Antibody variants against a DUF2750 domain-containing protein

The target is a DUF2750 domain-containing protein from Bacillota: MNQQEFDSVLKQPSAIRYEYFIKKVADYEEVWGLFDAGWATADDGQGNLCIPFFPREEFAKHCAVAEWSRYKPKSIDLYSFIETWLAGMKKDNLKASIFPTNTNTAIVEIDILVTDLHTELEKYE

The starting Fv, with heavy (H:) and light (L:) chains each numbered sequentially: VH: QVQLVQSGAEVKKPGASVKVSCKASGYTSTLAPLVWVRQAPGQGLEWMGDLNLYDDELFYSENFKGRVTMTRDTSTSTVYMELSSLRSEDTAVYYCARANIFSNAIAHWGQGTLVTVSS VL: DIQMTQSPSSLSASVGDRVTITCQASQDALNNLSWYQQKPGKAPKLLIYYTNRLQDGVPSRFSGSGSGQDYTLTISSLQPEDFATYYCLQPANGQLTFGQGTKLEIK

Predicted starting complex, target first:
């Protein structure tokens, strides 16, 4: 990905970055998070825990600053993400923070994320 | 229910190696890491390392790096931990356990394997 | 590297007492700290994860709190079965680090 695309995507509103995430993870069949013996978490501003996820390594690395500076990008297979990761997050009452930046993010209920990923994947069948 | 059954107690001499097995039943996911924790008599819990069953990635405690090897036999759903160059201070109960992939909370523990290292 | 300091290292208390046990991490635990109970001859039992979330089957007299580097396990009304050793655990820096343990004994 060139620098112009990288910079342009980061400037988009969170709803547009969410759509970018869905398309890219369905296309590449991988999801990126931040890992350091455990996965990074964040507060949604309401006291709820969420886990940040990114469409590409570059975007995850960009967020590895401040309290996340010791975290490193780590990929997750998309089908394991849907079948096991999202199910476990729902059981643990965790939300997904999709494609965060330093200004905002899309906080998404697990069932909605699962539905959107399945809908996008149907395009490749 | 997830159940972890470990191999039986062993007595070893200094300088030898020990290989402890951990057989899982009731697994529904390959994502959760398999964790090894030991406890010397009268001492606290000590993390030894993880095997991520999803991608076979290995994480070792710096205290054990170079002496610990973890392997998996997928045909028998068994993970092995081998500790080499044993010393008397390696006398401990060795636990296999299963952690949550997000929190690293360790909810499921094997029964423990006592390894005694004596001359 | 992460250092986890539990306090106190041992504690004597009576049935019905309120007990607090603390863990101080050398680095921010990012609200991801878990607590374990261990009785002699048995494997540890998970009590609390993500700082304040109660594991299924654990009595509600157990609670957790904290943020940053300072975390607390509380038993609101001590029961006879609660005499055990307690450990905290933090994942950070490629490692899982246990506290040294707190032995809770009957007074």
């Amino acid at each position: 990905m060139n620098q112009q695309e990288f910079d342009s995507v980061l400037k988009q509103p969170s709803a547009i970055r969410y759509e970018y995430f869905i398309k890219k993870v369905a296309d590449y069949e991988e999801v990126w998070g931040l890992f350091d013996a455990g996965w990074a978490t964040a507060d949604d501003g309401q006291g709820n825990l969420c886990i940040p996820f990114f469409p590409r390594e570059e975007f995850a690395k960009h967020c590895a600053v401040a309290e996340w500076s010791r975290y490193k990008p780590k990929s997750i297979d998309l089908y394991s993400f849907i079948e096991t990761w999202l199910a476990g997050m729902k059981k643990d009452n965790l939300k997904a923070s999709i494609f965060p930046t330093n200004t905002n993010t899309a906080i998404v209920e697990i069932d909605i994320l699962v539905t959107d990923l399945h809908t996008e994947l149907e395009k490749y069948e | 229910q997830v159940q972890l059954v470990q191999s039986g107690a062993e007595v070893k001499k200094p300088g030898a190696s020990v290989k402890v097995s951990c057989k899982a039943s009731g697994y529904t996911s390959t994502l959760a890491p398999l964790v090894w924790v030991r406890q010397a008599p009268g001492q606290g819990l000590e993390w030894m390392g993880d095997l991520n069953l999803y991608d076979d990635e290995l994480f070792y405690s710096e205290n054990f790096k170079g002496r610990v090897t973890m392997t998996r036999d997928t045909s028998t759903s068994t993970v092995y931990m081998e500790l080499s160059s044993l010393r008397s201070e390696d006398t401990a109960v060795y636990y296999c356990a299963r952690a949550n992939i997000f929190s690293n909370a360790i909810a499921h523990w094997g029964q423990g394997t006592l390894v005694t290292v004596s001359s | 590297d992460i250092q986890m300091t539990q306090s106190p290292s041992s504690l004597s208390a009576s049935v019905g007492d309120r007990v607090t046990i603390t863990c101080q991490a050398s680095q921010d635990a990012l609200n991801n700290l878990s607590w374990y109970q261990q009785k002699p001859g048995k494997a540890p039992k998970l009590l609390i994860y993500y700082t304040n979330r109660l594991q299924d089957g654990v009595p509600s007299r157990f609670s957790g709190s904290g943020s940053g580097q300072d975390y607390t396990l509380t038993i609101s009304s001590l029961q006879p079965e609660d005499f055990a050793t307690y450990y905290c655990l933090q994942p950070a820096n490629g490692q899982l680090t246990f506290g040294q343990g707190t032995k809770l004994e009957i007074k």

Every structure and effect on binding here comes from computation, not experiment.

1. How does H:T30N look for binding? H:T30 lies in CDR-H1, with uncertain contacts because the starting design cannot be placed reliably on the target. Prediction: poor; binding deteriorates. The placement remains uncertain, so contacts offer no explanation. The starting design stays the running best.

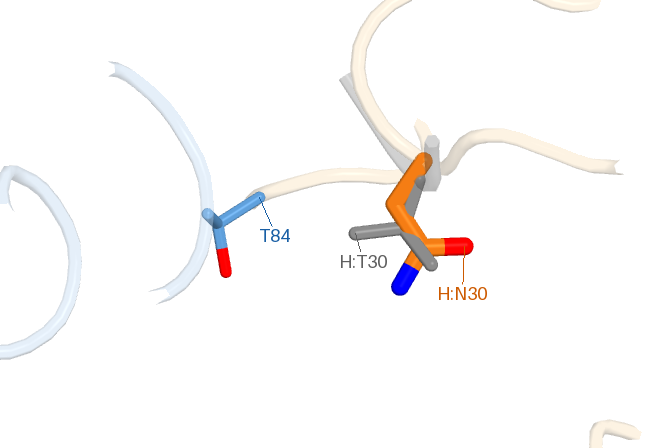
H:T30N near target T84, with the old binder overlaid on the new pose, the old side chain gray, the new one orange and target residues blue. Here and below, any dashes link polar atoms that lie close in one sampled model; a bond that most other predictions lack is treated as absent in the text.

2. What's the verdict on H:Y54E + L:N31Y + L:N32H? The old residues, in CDR-H2 and CDR-L1, have no dependable contacts. Prediction: favorable, with much stronger binding. A defined pose emerges: H:E54 grazes target S80, L:H32 rests against target T41, and L:Y31 has no consistent partner. The credit cannot be divided, and all three enter the running best.

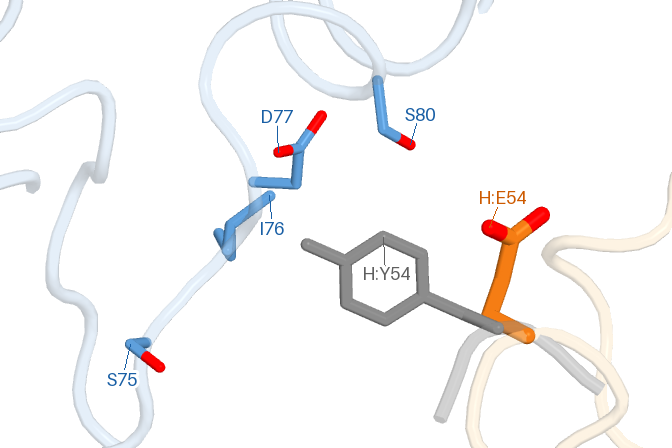
H:Y54E beside target S75, I76, D77 and S80.

3. Does H:F102L improve affinity? In CDR-H3, H:F102 nestles among target I51, W85, G88, M89, D92 and L94. Prediction: no, affinity drops. Leucine keeps only L94 of these, while gaining packing and a backbone hydrogen bond with target T41. It probably cannot fill this largely hydrophobic pocket as the ring does. Phenylalanine stays.

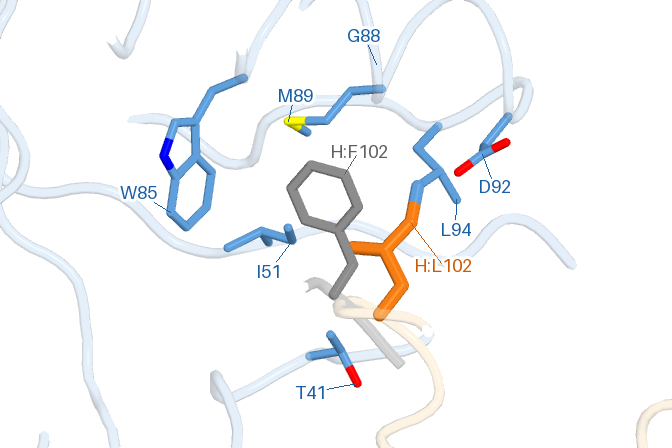
H:F102L among target T41, I51, W85, G88, M89, D92 and L94.

4. Which binds more tightly, L:Q90D or the running best? L:Q90, in CDR-L3, only brushes target R70. Prediction: the running best, by far. Aspartate forms no lasting contact, and H:F59 leaves target F35, although L:Y31 gains target A42. Glutamine here often braces CDR-L3, so a shorter, charged side chain may unsettle the loop.

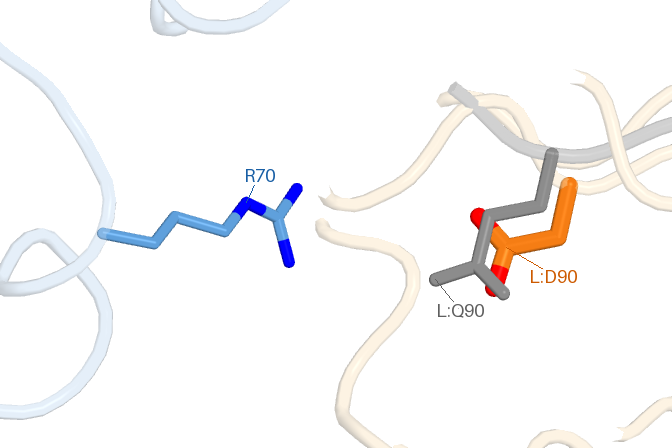
L:Q90D near target R70.

5. Is L:A92R a better, worse or equivalent binder? L:A92, also in CDR-L3, lies against target R70. Prediction: a much worse binder. The complex no longer has a reliable pose. A long, positive side chain plausibly crowds and repels the target's arginine, and alanine is kept.

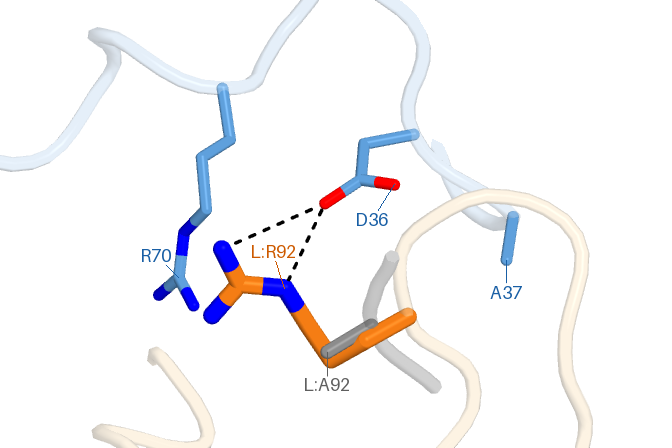
L:A92R with target D36, A37 and R70.

6. Should we expect L:H32F to leave binding intact or change it? L:H32 sits against target T41. Prediction: it changes greatly, for the worse. No dependable pose remains. Phenylalanine is larger and lacks histidine's hydrogen-bonding nitrogens, which may matter beside a threonine and its polar backbone. Histidine stays.

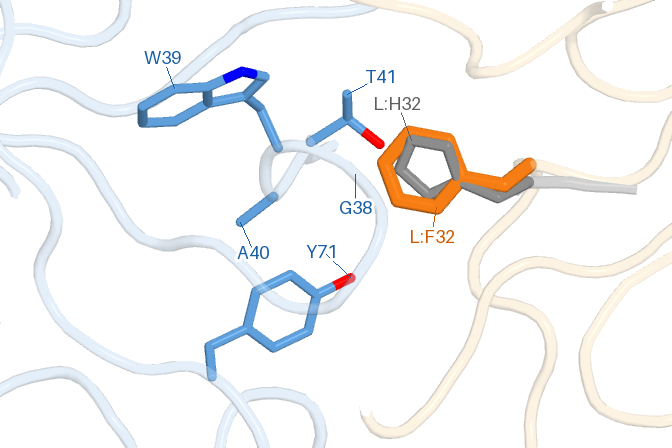
L:H32F with target G38, W39, A40, T41 and Y71.

7. How does H:E57H + L:Y50V + L:A92L look? H:E57 in CDR-H2 forms a salt bridge with target K74, L:Y50 in CDR-L2 covers target T41 and L49, and L:A92 meets target R70. Prediction: very poor; binding deteriorates sharply. The pose becomes uncertain. Losing the charge pair, losing the ring or adding bulk beside R70 could each contribute, and none is kept.

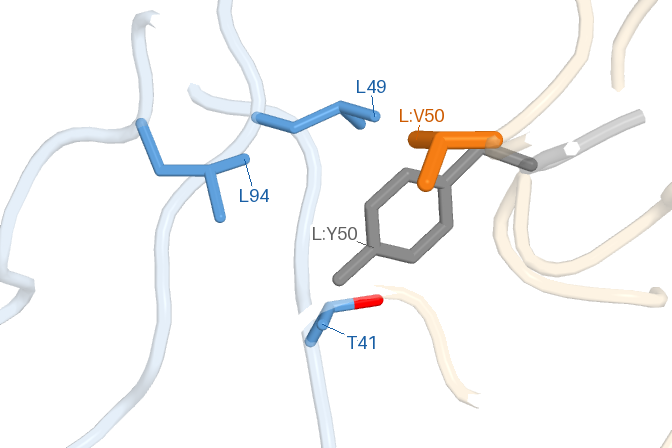
L:Y50V with target T41, L49 and L94.

8. What's the verdict on L:D28G + L:Y31D + L:R53I? In CDR-L1, L:D28 skims target R70 and L:Y31 has no regular partner; in CDR-L2, L:R53 leans on target L49. Prediction: unfavorable, with much weaker binding. The variant has no trustworthy pose and is dropped. Added negative charge at L:31 may suit this acidic target poorly, but no mutation can be singled out.

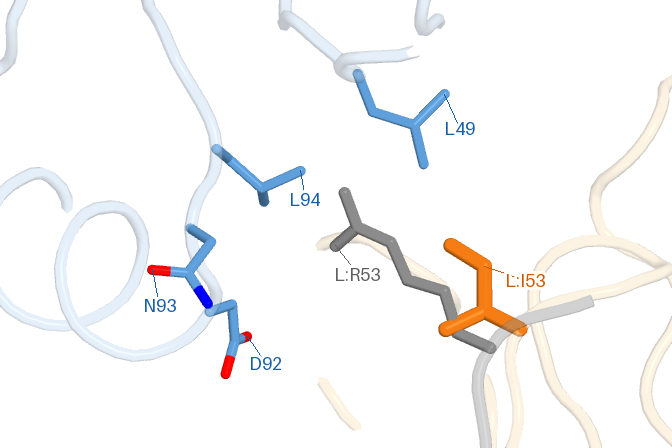
L:R53I with target L49, D92, N93 and L94.

9. Could you tell me whether H:A99G improves affinity? H:A99, at the start of CDR-H3, makes no stable target contact. Prediction: yes, affinity improves. Glycine makes none either, so the effect seems indirect, perhaps letting the loop seat H:I101 and H:F102 more comfortably. This becomes the running best.

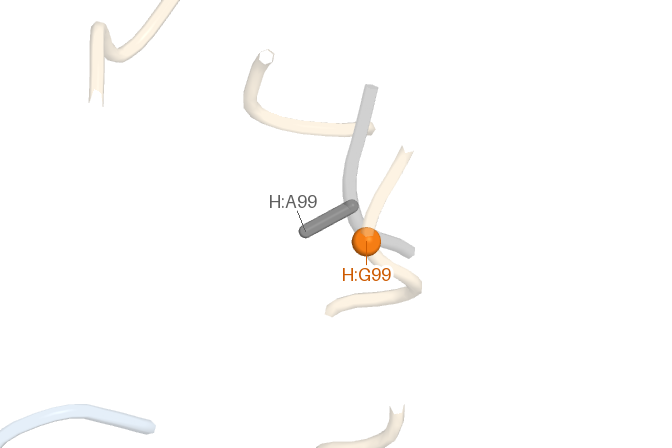
H:A99G, with no target residue close enough to draw.

10. Compare H:I101L with the running best: which binds more tightly? H:I101 packs against target W39 and W85. Prediction: the running best does. Leucine touches both tryptophans, and H:F102 even gains a backbone hydrogen bond to target T41, so the contacts do not explain the loss. Isoleucine's branching near the backbone may shape the loop better.

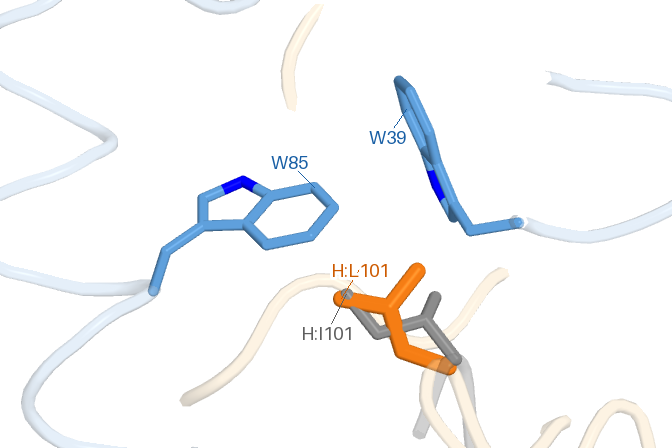
H:I101L with target W39 and W85.

11. Is H:T30N + H:E54Y + H:D56G better, worse or equivalent? H:E54 now hydrogen-bonds to target S80, while H:T30 and CDR-H2's H:D56 have no persistent contacts. Prediction: a worse binder. The restored tyrosine packs against target W85, H:N30 grazes target T84, H:G56 stays free, and the H:F102 backbone bonds to target T41. Losing the S80 bond may matter, but H:T30N also fared worse alone in variant 1. The running best stands.

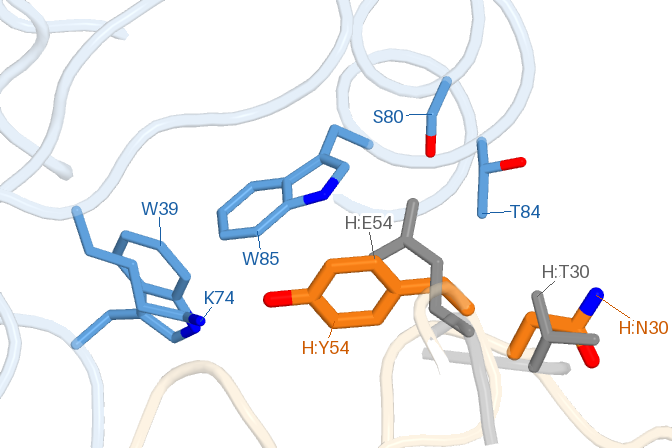
H:E54Y and H:T30N with target W39, K74, S80, T84 and W85.

12. Should we expect H:S29L + L:D28G + L:P91G to change binding? H:S29 in CDR-H1 brushes target T84, L:D28 skims target E67 and R70, and L:P91 in CDR-L3 rests on target A37. Prediction: yes, greatly for the worse. All three positions lose contact and the pose shifts. L:L30 leaves target E67 and W68, and H:N104 moves its hydrogen bond from the backbone of target W39 to that of A37. H:F59 gains target A37 and H:N100 bonds to target D92, without compensating. The glycines may loosen the light-chain loops; the variant is set aside.

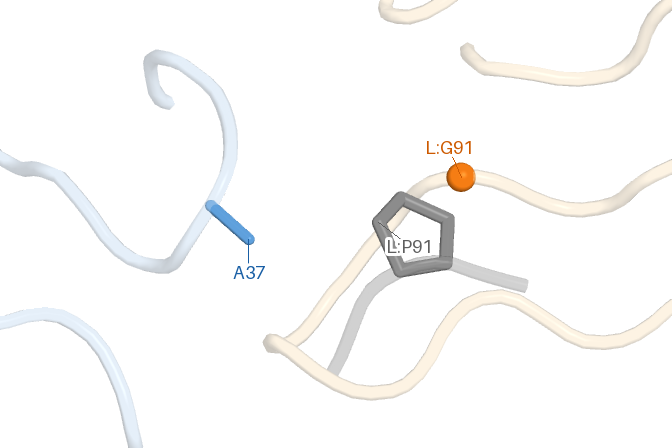
L:P91G beside target A37.

13. How does H:D55N + H:F102L + L:P91I look? H:D55 in CDR-H2 just reaches target K74, H:F102 contacts target I51, G88, M89 and L94, and L:P91 meets target A37. Prediction: very poor; binding deteriorates sharply. No reliable pose survives, and nothing is kept. H:F102L was already unfavorable alone, and removing a charge near K74 or the rigid proline may add to the loss.

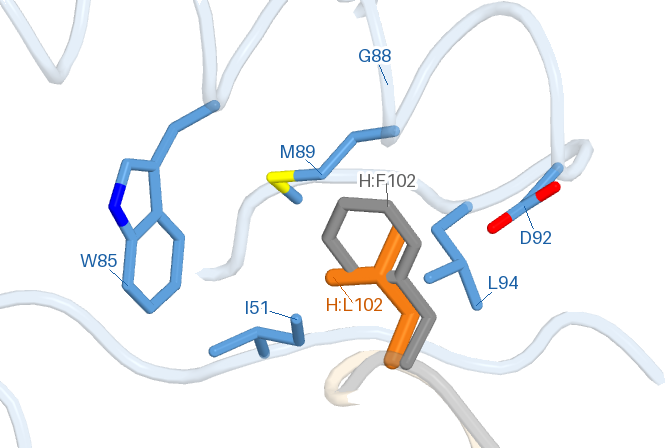
H:F102L with target I51, W85, G88, M89, D92 and L94.

14. What's the verdict on L:T51I? L:T51, in CDR-L2, has no consistent target contact. Prediction: favorable, with much stronger binding. Isoleucine has none either, but other contacts rearrange. L:Y31 packs against target T41, while L:H32 loses its packing and its bond to that residue's backbone. H:N100 bonds to target D92, and H:N104 switches from the backbone of target W39 to that of A37. Those heavy-chain changes also appear in variant 12, so repositioning of neighboring CDR-L1 seems the likelier cause. The mutation is kept.

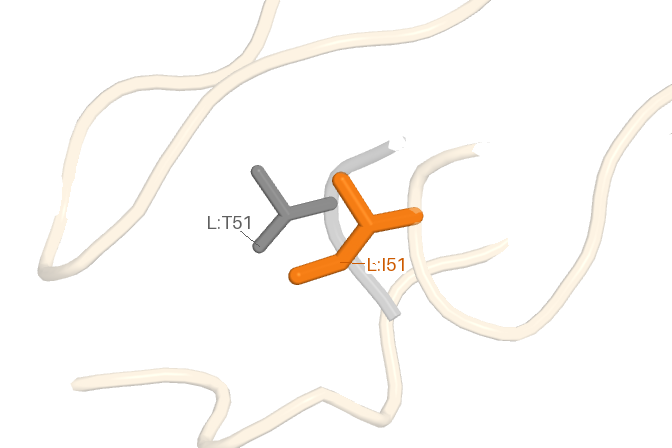
L:T51I, with no target residue near enough to draw.

The best design overall carries H:Y54E + H:A99G + L:N31Y + L:N32H + L:T51I and is predicted to bind far better than the start, with a confidently modelled interface: VH: QVQLVQSGAEVKKPGASVKVSCKASGYTSTLAPLVWVRQAPGQGLEWMGDLNLEDDELFYSENFKGRVTMTRDTSTSTVYMELSSLRSEDTAVYYCARGNIFSNAIAHWGQGTLVTVSS VL: DIQMTQSPSSLSASVGDRVTITCQASQDALYHLSWYQQKPGKAPKLLIYYINRLQDGVPSRFSGSGSGQDYTLTISSLQPEDFATYYCLQPANGQLTFGQGTKLEIK

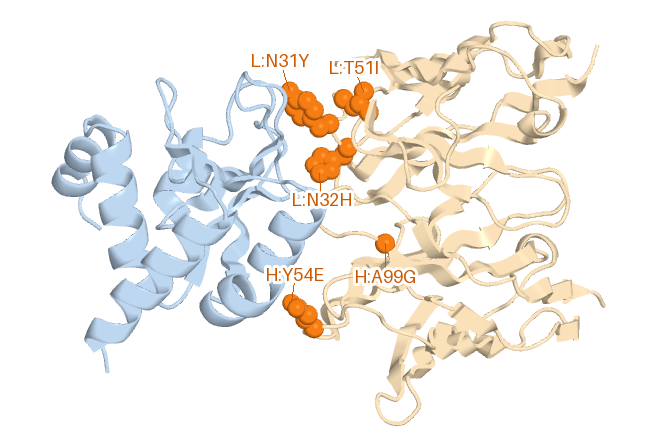
The final complex, with the target pale blue, the binder pale orange and side chains that differ from the start as orange spheres.

The predictions favor a hydrophobic anchor with polar contacts around it. An aromatic ring at H:102 fills the pocket of target I51, W85, G88, M89 and L94, while H:I101 and H:L31 also cover W85. Glutamates at H:54 and H:57 suit target S80 and T84, and K74, respectively. H:F59 meets target F35, and asparagines at H:100 and H:104 bond to target D92 and the A37 backbone.

On the light chain, they favor tyrosines at L:31 and L:50 around target L49, and a polar ring at L:32, where histidine bonds to target T41 and the W39 backbone. L:P91 rests on target A37, and the CDR-L3 backbone bonds to target D36. Glycine at H:99 and isoleucine at L:51 appear to help indirectly. The models argue against leucine at H:101 or H:102, asparagine at H:30, phenylalanine at L:32, aspartate at L:90, and arginine at L:92 beside target R70.